Side-chain swaps in an antibody Fv against a bacterial cupin type-2 domain-containing protein

Target cupin sequence: MDADQPVTLVRSTDRVEGEHTPGMKREQAIAVPGMWAGLVRTDAHTTTGWHHHADYETSIYVVHGSLRMDFGPGGTDTVQAGPGDFLHVPKGAIHREGNPGDEESQIIVVRAGSGPAVVNVDGPA

Starting Fv sequences: VH: EVQLVQSGAEVKKPGESLKISCKGSGYTFTSYFIGWVRQMPGKGLEWMGIIWPGDSDTRYSPSFQGQVTISADKSITTAYLQWSSLKASDTAMYYCARPKPSGSNYFYYWGQGTLVTVSS VL: DIVMTQTPLSSPVTLGQPASISCRSSQSKRGVDISITVSWLQQRPGQPPRLLIYKTSNRASGVPDRFSGSGAGTDFTLKISRVEAEDVGVYYCMQETITPFTFGGGTKVEIK

Modelled complex:
Amino acid sequence: MDADQPVTLVRSTDRVEGEHTPGMKREQAIAVPGMWAGLVRTDAHTTTGWHHHADYETSIYVVHGSLRMDFGPGGTDTVQAGPGDFLHVPKGAIHREGNPGDEESQIIVVRAGSGPAVVNVDGPA
Amino acid sequence: EVQLVQSGAEVKKPGESLKISCKGSGYTFTSYFIGWVRQMPGKGLEWMGIIWPGDSDTRYSPSFQGQVTISADKSITTAYLQWSSLKASDTAMYYCARPKPSGSNYFYYWGQGTLVTVSS
Amino acid sequence: DIVMTQTPLSSPVTLGQPASISCRSSQSKRGVDISITVSWLQQRPGQPPRLLIYKTSNRASGVPDRFSGSGAGTDFTLKISRVEAEDVGVYYCMQETITPFTFGGGTKVEIK
Repeated sequence: MDADQPVTLVRSTDRVEGEHTPGMKREQAIAVPGMWAGLVRTDAHTTTGWHHHADYETSIYVVHGSLRMDFGPGGTDTVQAGPGDFLHVPKGAIHREGNPGDEESQIIVVRAGSGPAVVNVDGPA
Repeated sequence: EVQLVQSGAEVKKPGESLKISCKGSGYTFTSYFIGWVRQMPGKGLEWMGIIWPGDSDTRYSPSFQGQVTISADKSITTAYLQWSSLKASDTAMYYCARPKPSGSNYFYYWGQGTLVTVSS
Repeated sequence: DIVMTQTPLSSPVTLGQPASISCRSSQSKRGVDISITVSWLQQRPGQPPRLLIYKTSNRASGVPDRFSGSGAGTDFTLKISRVEAEDVGVYYCMQETITPFTFGGGTKVEIK
């Protein structure tokens, strides 16, 4: 572990385009071994496919708009989160998320772990 | 002004089909889910399920899964609750309700209710 | 499913006196630890339900300040500081966080 590594600052204007998903804009802020962090903007009425994040723990914080998260057996457990709310997605948890509202949503995503960032699946069992 | 206006009272016999409606006005219909709540005579409130009219996705209470169909027609801003074969135990008041704001799950606006009576 | 257990079933109250209604949630049975919030609804005789409290402690628009909600974890409370004649009716809690949403069994508030 190198104690000499500097603290870094990523300005809002210095976030870079991350991995593309239709209807979602990922603005990467931090990408280091063991952690990814960014701002995700999601178009109105846009939902991902079913996936999990392998060995990543994921923290989500809603800055603006709303977030719908589907999970659990048969995919029938649903929560909706608004500004100020946090969600935790455990390692390997099959889920899909989306913006059920009429305006762009904005969330902060932090992933901690290793391996593939997204593993698409047909759905939960 | 936001309004949820439900279809009128129904008197039916066991085995008949029925579709009751909840018309939303005064807001963007596809921005909010519509929930259905049953109240049997003299009993409490029971959540039946919800629909997001924008993509027609639904969630049902386990007690009502397979017993009713929730649907919506966004062109006329109307949600529906439907039975293919009514039972006497379906006699109840049925309410539709909508959240506020769109990212929330608490029922802020309520329809006036539709009384459904199912008897021989 | 999260079960909401509401007490008391009936709360006869003298006009101007306080009333307190409790609602307790079960823990999730799938090993998921979900922090829930509750709504409180009022149903006056012959009327549809009316939202009083959302997100455990926030009064809905137009709700008098004699109504207050509190709680954390699995225990939630609705208080009416001074019961008025218009407060007669049945009060329901509802967990508003994860589908399926679930209601408590209701508490009838009446004047004795």

The target site centres on the strand from Asp77 to Ala81, with Arg68, Asp70, Phe71 and Arg96 nearby and Pro100 and Asp102 in a loop. Binder residues are marked HC (heavy chain) or LC (light chain), and unmarked residues belong to the target. Numbering is sequential along each chain. All structures and binding outcomes here are computed, and none is measured.

The first variant is HC Asp55Asn/Ser104Leu. In the starting design, HC Asp55 forms a salt bridge with Arg68, and the HC Ser104 backbone hydrogen-bonds to Gln80. Predicted binding is essentially unchanged, and the start remains the working design. The asparagine keeps no lasting contact, while the leucine grazes Gln80, Ala81 and Gly82. HC Asp57, which also pairs with Arg68, may cushion the lost charge.

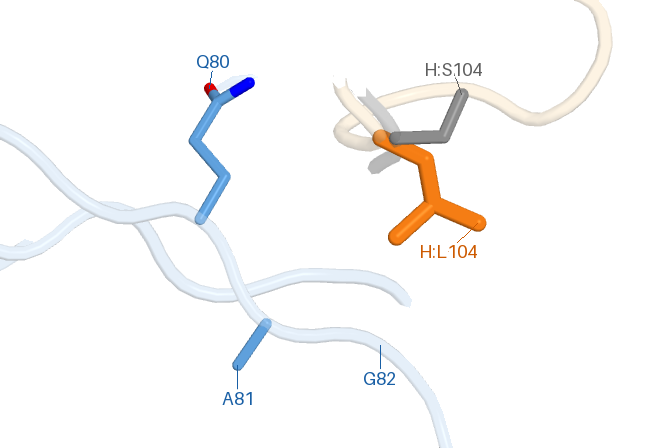
HC Ser104Leu near Gln80, Ala81 and Gly82, with the old side chain gray, the new one orange and target residues blue. Throughout, dashed lines are the polar contacts of just the one model drawn; the discussion ignores those that don't recur across predictions.

HC Trp52Gln/Gly103Phe replaces a CDR-H2 tryptophan that lies against Arg68, Thr78 and Gln80, hydrogen-bonding to the last, and a CDR-H3 glycine that skims Ser66 and Gln80 to Gly82. Predicted binding is much weaker, and the complex cannot be modelled reliably. Lost aromatic packing or crowding at the former glycine could be responsible.

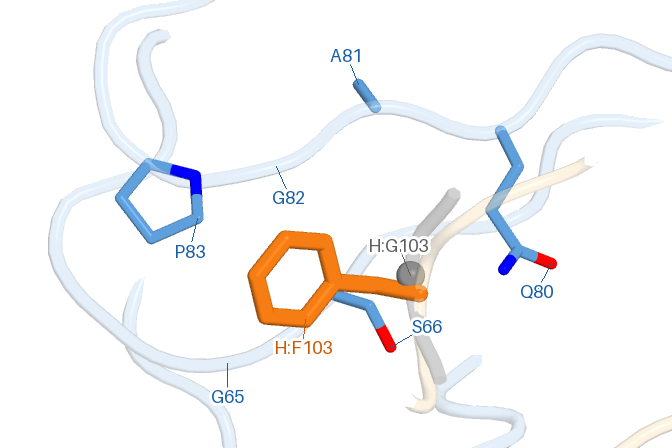
HC Gly103Phe near Ser66 and Gln80 to Pro83.

HC Ser104Tyr changes only the CDR-H3 serine whose backbone bonds to Gln80. This variant is far inferior by the score. No dependable binding mode emerges, so contacts offer no explanation, though the ring may be hard to accommodate in this setting.

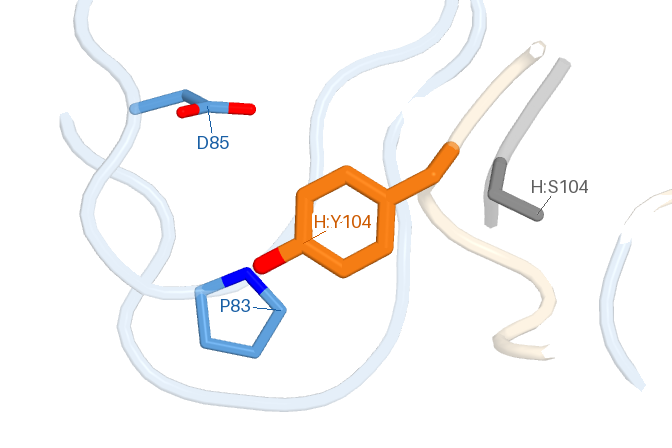
HC Ser104Tyr with Pro83 and Asp85.

Next door, HC Asn105Met removes an amide that hydrogen-bonds to Gln80. Predicted binding is stronger, and the swap enters the working design. Methionine rests against Val79 and Gln80, suggesting that covering this partly nonpolar strand is worth more than the polar bond. Elsewhere, HC Trp52 reaches Pro100 and the HC Ser31 backbone bonds to Asp102, while HC Arg59 loses its packing against Thr76.

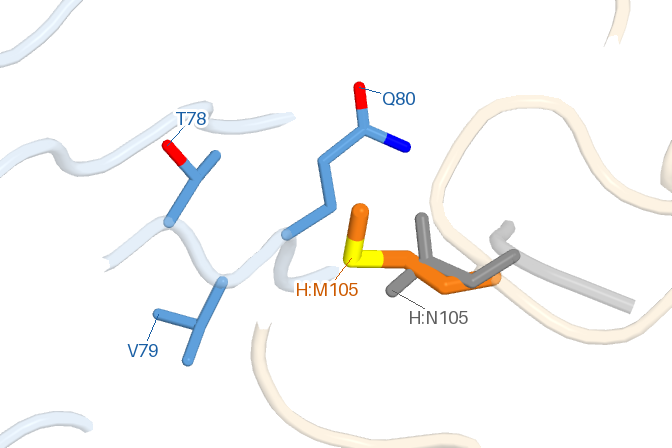
HC Asn105Met beside Thr78, Val79 and Gln80.

HC Phe33Tyr/LC Ile34Phe enlarges residues in light contact with Gln80 and Val79, respectively. Predicted binding is sharply reduced, with no trustworthy placement of the Fv. One or both positions may lack room for a larger side chain.

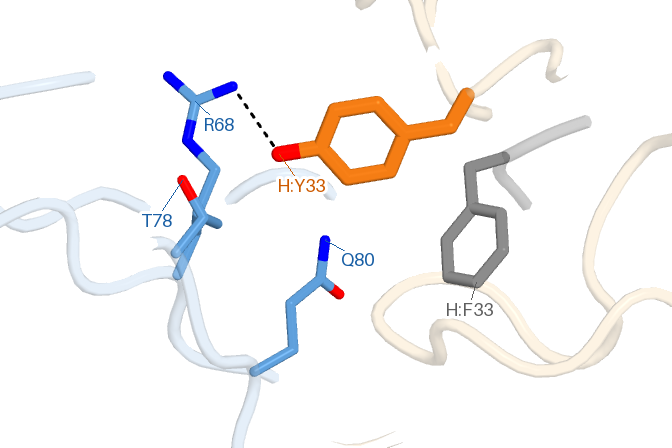
HC Phe33Tyr with Arg68, Thr78 and Gln80.

HC Trp52Tyr puts a smaller aromatic where tryptophan spans Arg68, Thr78, Gln80 and Pro100. The result is far weaker predicted binding and an uncertain complex. Together with the glutamine variant, this suggests that the site needs the breadth of the indole or its hydrogen-bond geometry.

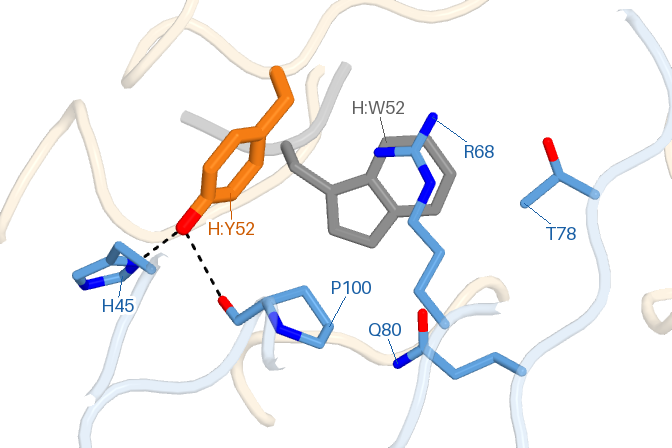
HC Trp52Tyr among Arg68, Thr78, Gln80 and Pro100.

HC Asp55Tyr replaces a CDR-H2 salt-bridge partner of Arg68. By the score, the variant is greatly inferior. The tyrosine nevertheless lies against His45, Thr47, Arg68 and Gly98 to Pro100, and hydrogen-bonds to Thr47 and the Asn99 backbone. Meanwhile, HC Asp57 loses packing with Arg68, and HC Ser31 loses its backbone bond to Asp102. Since neutral asparagine is tolerated in the first variant, disruptive bulk probably compounds the loss of charge.

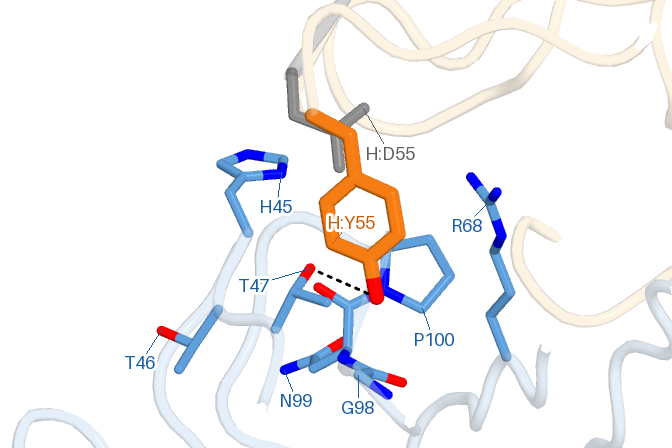
HC Asp55Tyr with His45, Thr47, Arg68 and Gly98 to Pro100.

In CDR-H1, HC Thr28Asn alters a threonine that now only brushes Asp102. Predicted binding stays about level, and the swap is not kept. Asparagine gains a hydrogen bond to Asp102, which may do little more than replace bonds to water.

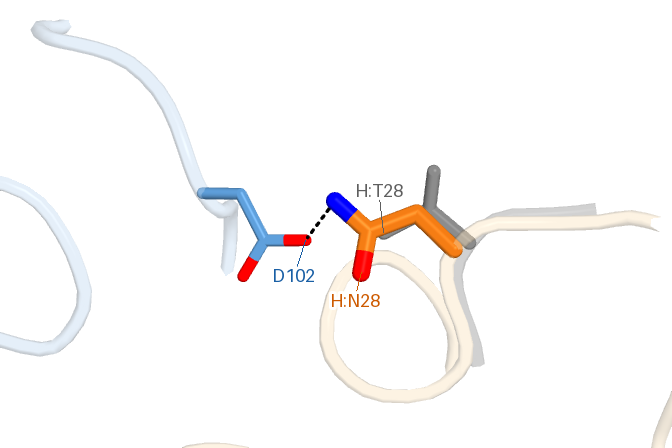
HC Thr28Asn beside Asp102.

HC Thr28Ser/LC Glu96Asp changes the same threonine and shortens a CDR-L3 glutamate with no stable target contact. Predicted binding is improved, and both swaps carry forward. The serine hydrogen-bonds to Asp102, while LC Asp96 still makes no regular contact. Because asparagine bonds to Asp102 without benefit, the small size of serine or an indirect LC effect may matter; neither is isolated.

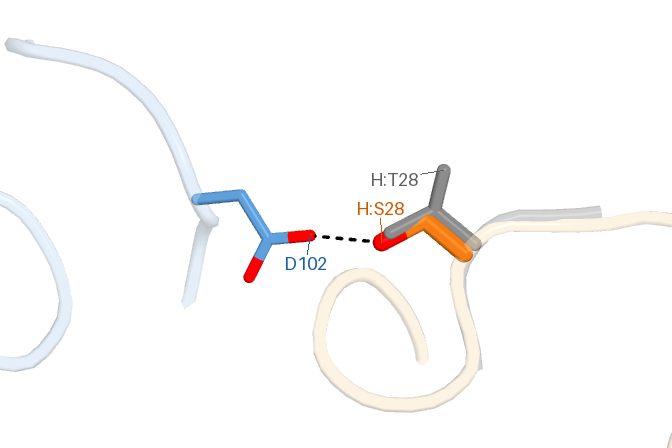
HC Thr28Ser beside Asp102.

HC Ser28Thr/Ser104Leu replaces the serines bonded to Asp102 and, through the backbone, to Gln80. Predicted binding is weaker. Both bonds disappear, leaving threonine marginally touching Asp102 and leucine just reaching Gln80 and Asp85. Either loss could contribute.

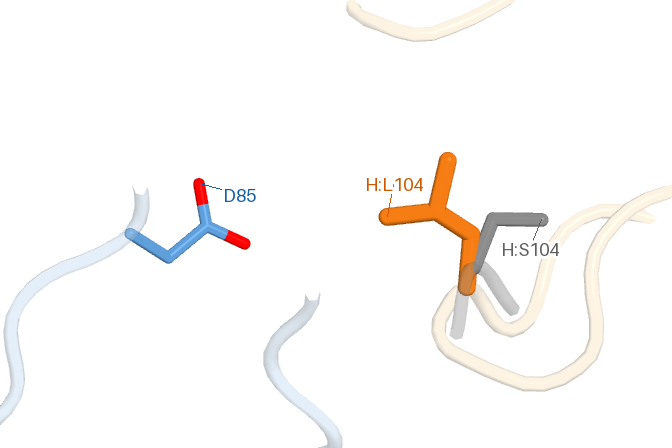
HC Ser104Leu near Asp85.

HC Ser28Asp/LC Thr97Met changes that Asp102 partner along with a CDR-L3 threonine at the edge of Thr78 and Val79. Predicted binding is greatly reduced, and no reliable arrangement is found. Repulsion between the new aspartate and Asp102 is plausible, as is crowding by the methionine.

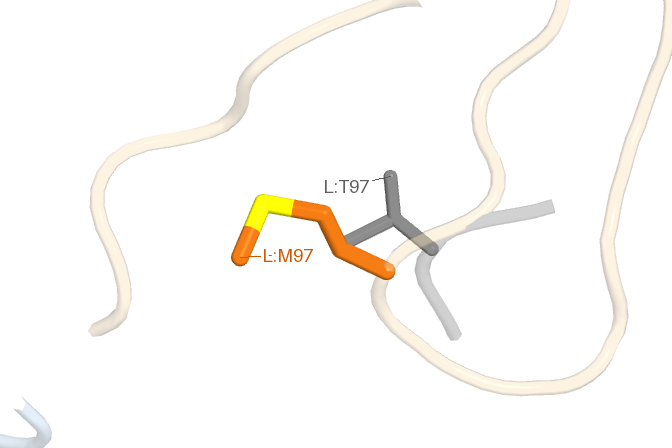
LC Thr97Met, with no target residue close enough to draw.

LC Ile98Val trims a CDR-L3 side chain seated against Phe71, Asp77 and Val79. There is no appreciable change in predicted binding, so isoleucine stays. Valine gives up Phe71 but retains Asp77 and Val79, and LC Arg30 settles against Asp77, perhaps compensating.

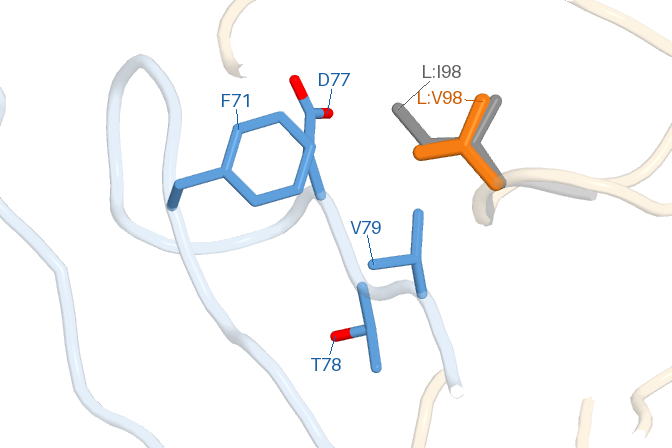
LC Ile98Val with Phe71 and Asp77 to Val79.

HC Asp57Ile/Ser104Tyr replaces the serine whose backbone bonds to Gln80 and a CDR-H2 aspartate that forms salt bridges with Arg68 and Arg96 but sits close to the like-charged Asp70. The pair is superior by the score and joins the working design. Isoleucine lies against Arg68, and tyrosine only grazes Asp85. HC Arg59 regains Thr76 and is no longer close to Arg68. Relief of like-charge repulsion, with packing retained, may outweigh the lost salt bridges. HC Ser104Tyr alone fares very poorly in the starting design, which points toward the isoleucine, but the backgrounds differ and the credit remains uncertain.

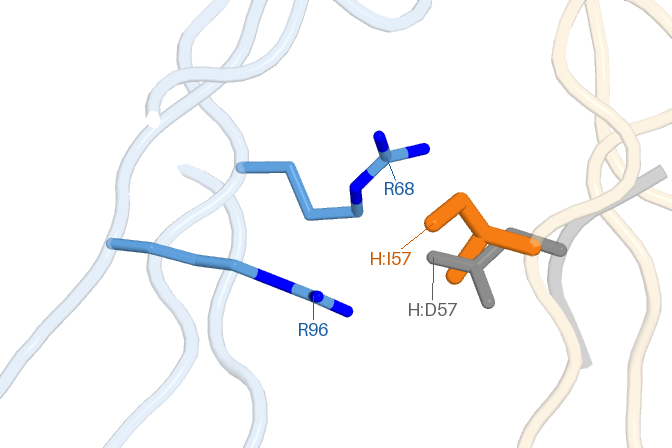
HC Asp57Ile with Arg68 and Arg96.

HC Asp55Gly/Ser102Arg removes the remaining salt bridge to Arg68 and enlarges a CDR-H3 serine that brushes Gln80. Predicted binding is much weaker. Glycine makes only glancing contact with His45, as arginine does with Ser66, Gly82 and Glu103, and a salt bridge from LC Lys29 to Asp77 is lost. Leaving Arg68 unpaired is a likely cause, although the new arginine may contribute.

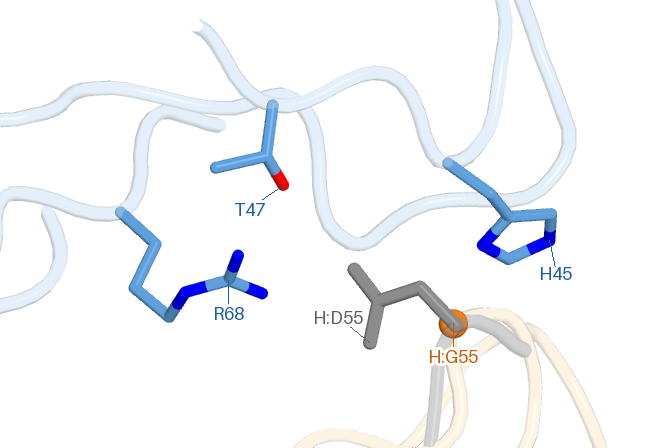
HC Asp55Gly with His45, Thr47 and Arg68.

HC Asp55Ser changes that Arg68 partner alone. Here too, predicted binding is sharply reduced. Serine scarcely reaches His45 and Arg68, and contacts lapse between HC Trp52 and Pro100, HC Ile57 and Arg68, and LC Lys29 and Asp77. The aspartate appears to anchor CDR-H2. The earlier tolerance of asparagine may reflect its similar shape and the presence of HC Asp57.

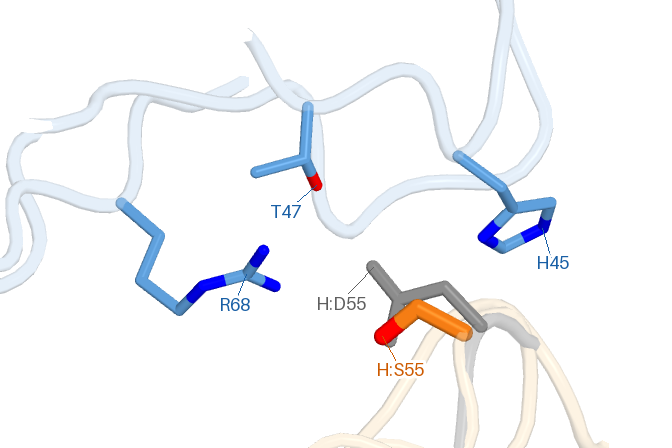
HC Asp55Ser with His45, Thr47 and Arg68.

HC Thr30Tyr replaces a CDR-H1 threonine that hydrogen-bonds to Asp102. Predicted binding is reduced. The ring only skims His45 and Pro100, and HC Trp52 loses its packing against Pro100. New contacts from HC Ser31 to Asp102 and HC Asp55 to Thr47 apparently do not repay these losses.

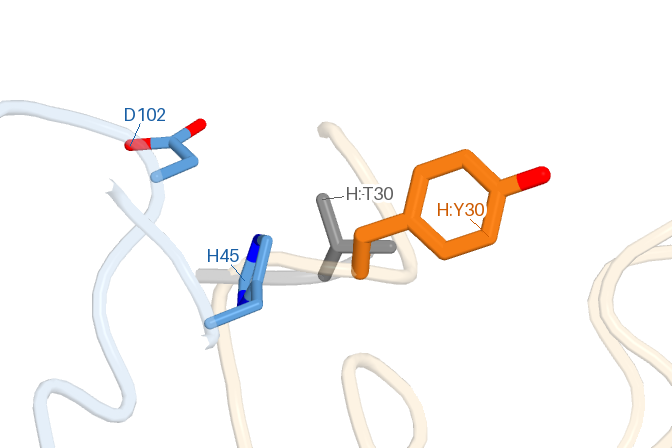
HC Thr30Tyr near His45 and Asp102.

The best design overall carries HC Thr28Ser/Asp57Ile/Ser104Tyr/Asn105Met and LC Glu96Asp, and its predicted binding is far stronger than that of the start, with a confidently modelled interface.

Final Fv sequences: VH: EVQLVQSGAEVKKPGESLKISCKGSGYSFTSYFIGWVRQMPGKGLEWMGIIWPGDSITRYSPSFQGQVTISADKSITTAYLQWSSLKASDTAMYYCARPKPSGYMYFYYWGQGTLVTVSS VL: DIVMTQTPLSSPVTLGQPASISCRSSQSKRGVDISITVSWLQQRPGQPPRLLIYKTSNRASGVPDRFSGSGAGTDFTLKISRVEAEDVGVYYCMQDTITPFTFGGGTKVEIK

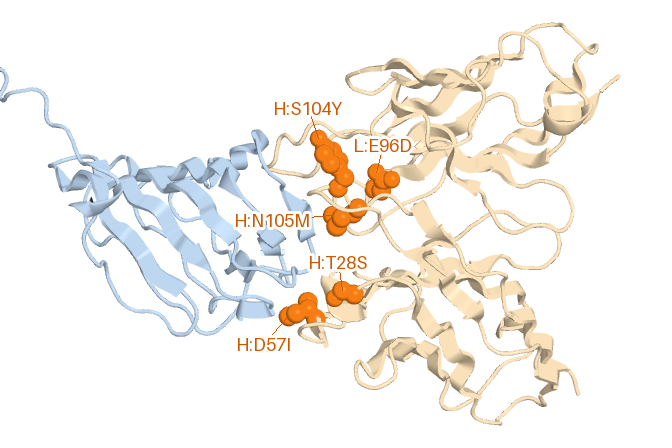
The final complex, with the target pale blue, the binder pale orange and side chains that differ from the start as orange spheres.

Against this target, the predictions favor broad packing along the central strand: tryptophan at HC 52 over Arg68, Thr78 and Gln80, methionine at HC 105 on Val79 and Gln80, and isoleucine or valine at LC 98. Around Arg68, they favor aspartate at HC 55 and isoleucine at HC 57, the latter seen only alongside HC Tyr104. Asp102 suits small hydroxyl side chains at HC 28, 30 and 31.

The modelled interface also rests on positions never varied. HC Arg59 pairs with Asp70, LC Lys29 pairs with Asp77, LC Val32 meets Phe71, and LC Thr99 bonds to the backbone of Thr76 and Thr78.

The predictions disfavor replacing HC Trp52, placing a tiny or bulky residue at HC 55, and putting tyrosine at HC 30. On the weaker evidence of paired swaps, they also disfavor an acid at HC 28 and added bulk at HC 33, HC 103, LC 34 or LC 97. Extra contacts alone do not ensure stronger predicted binding.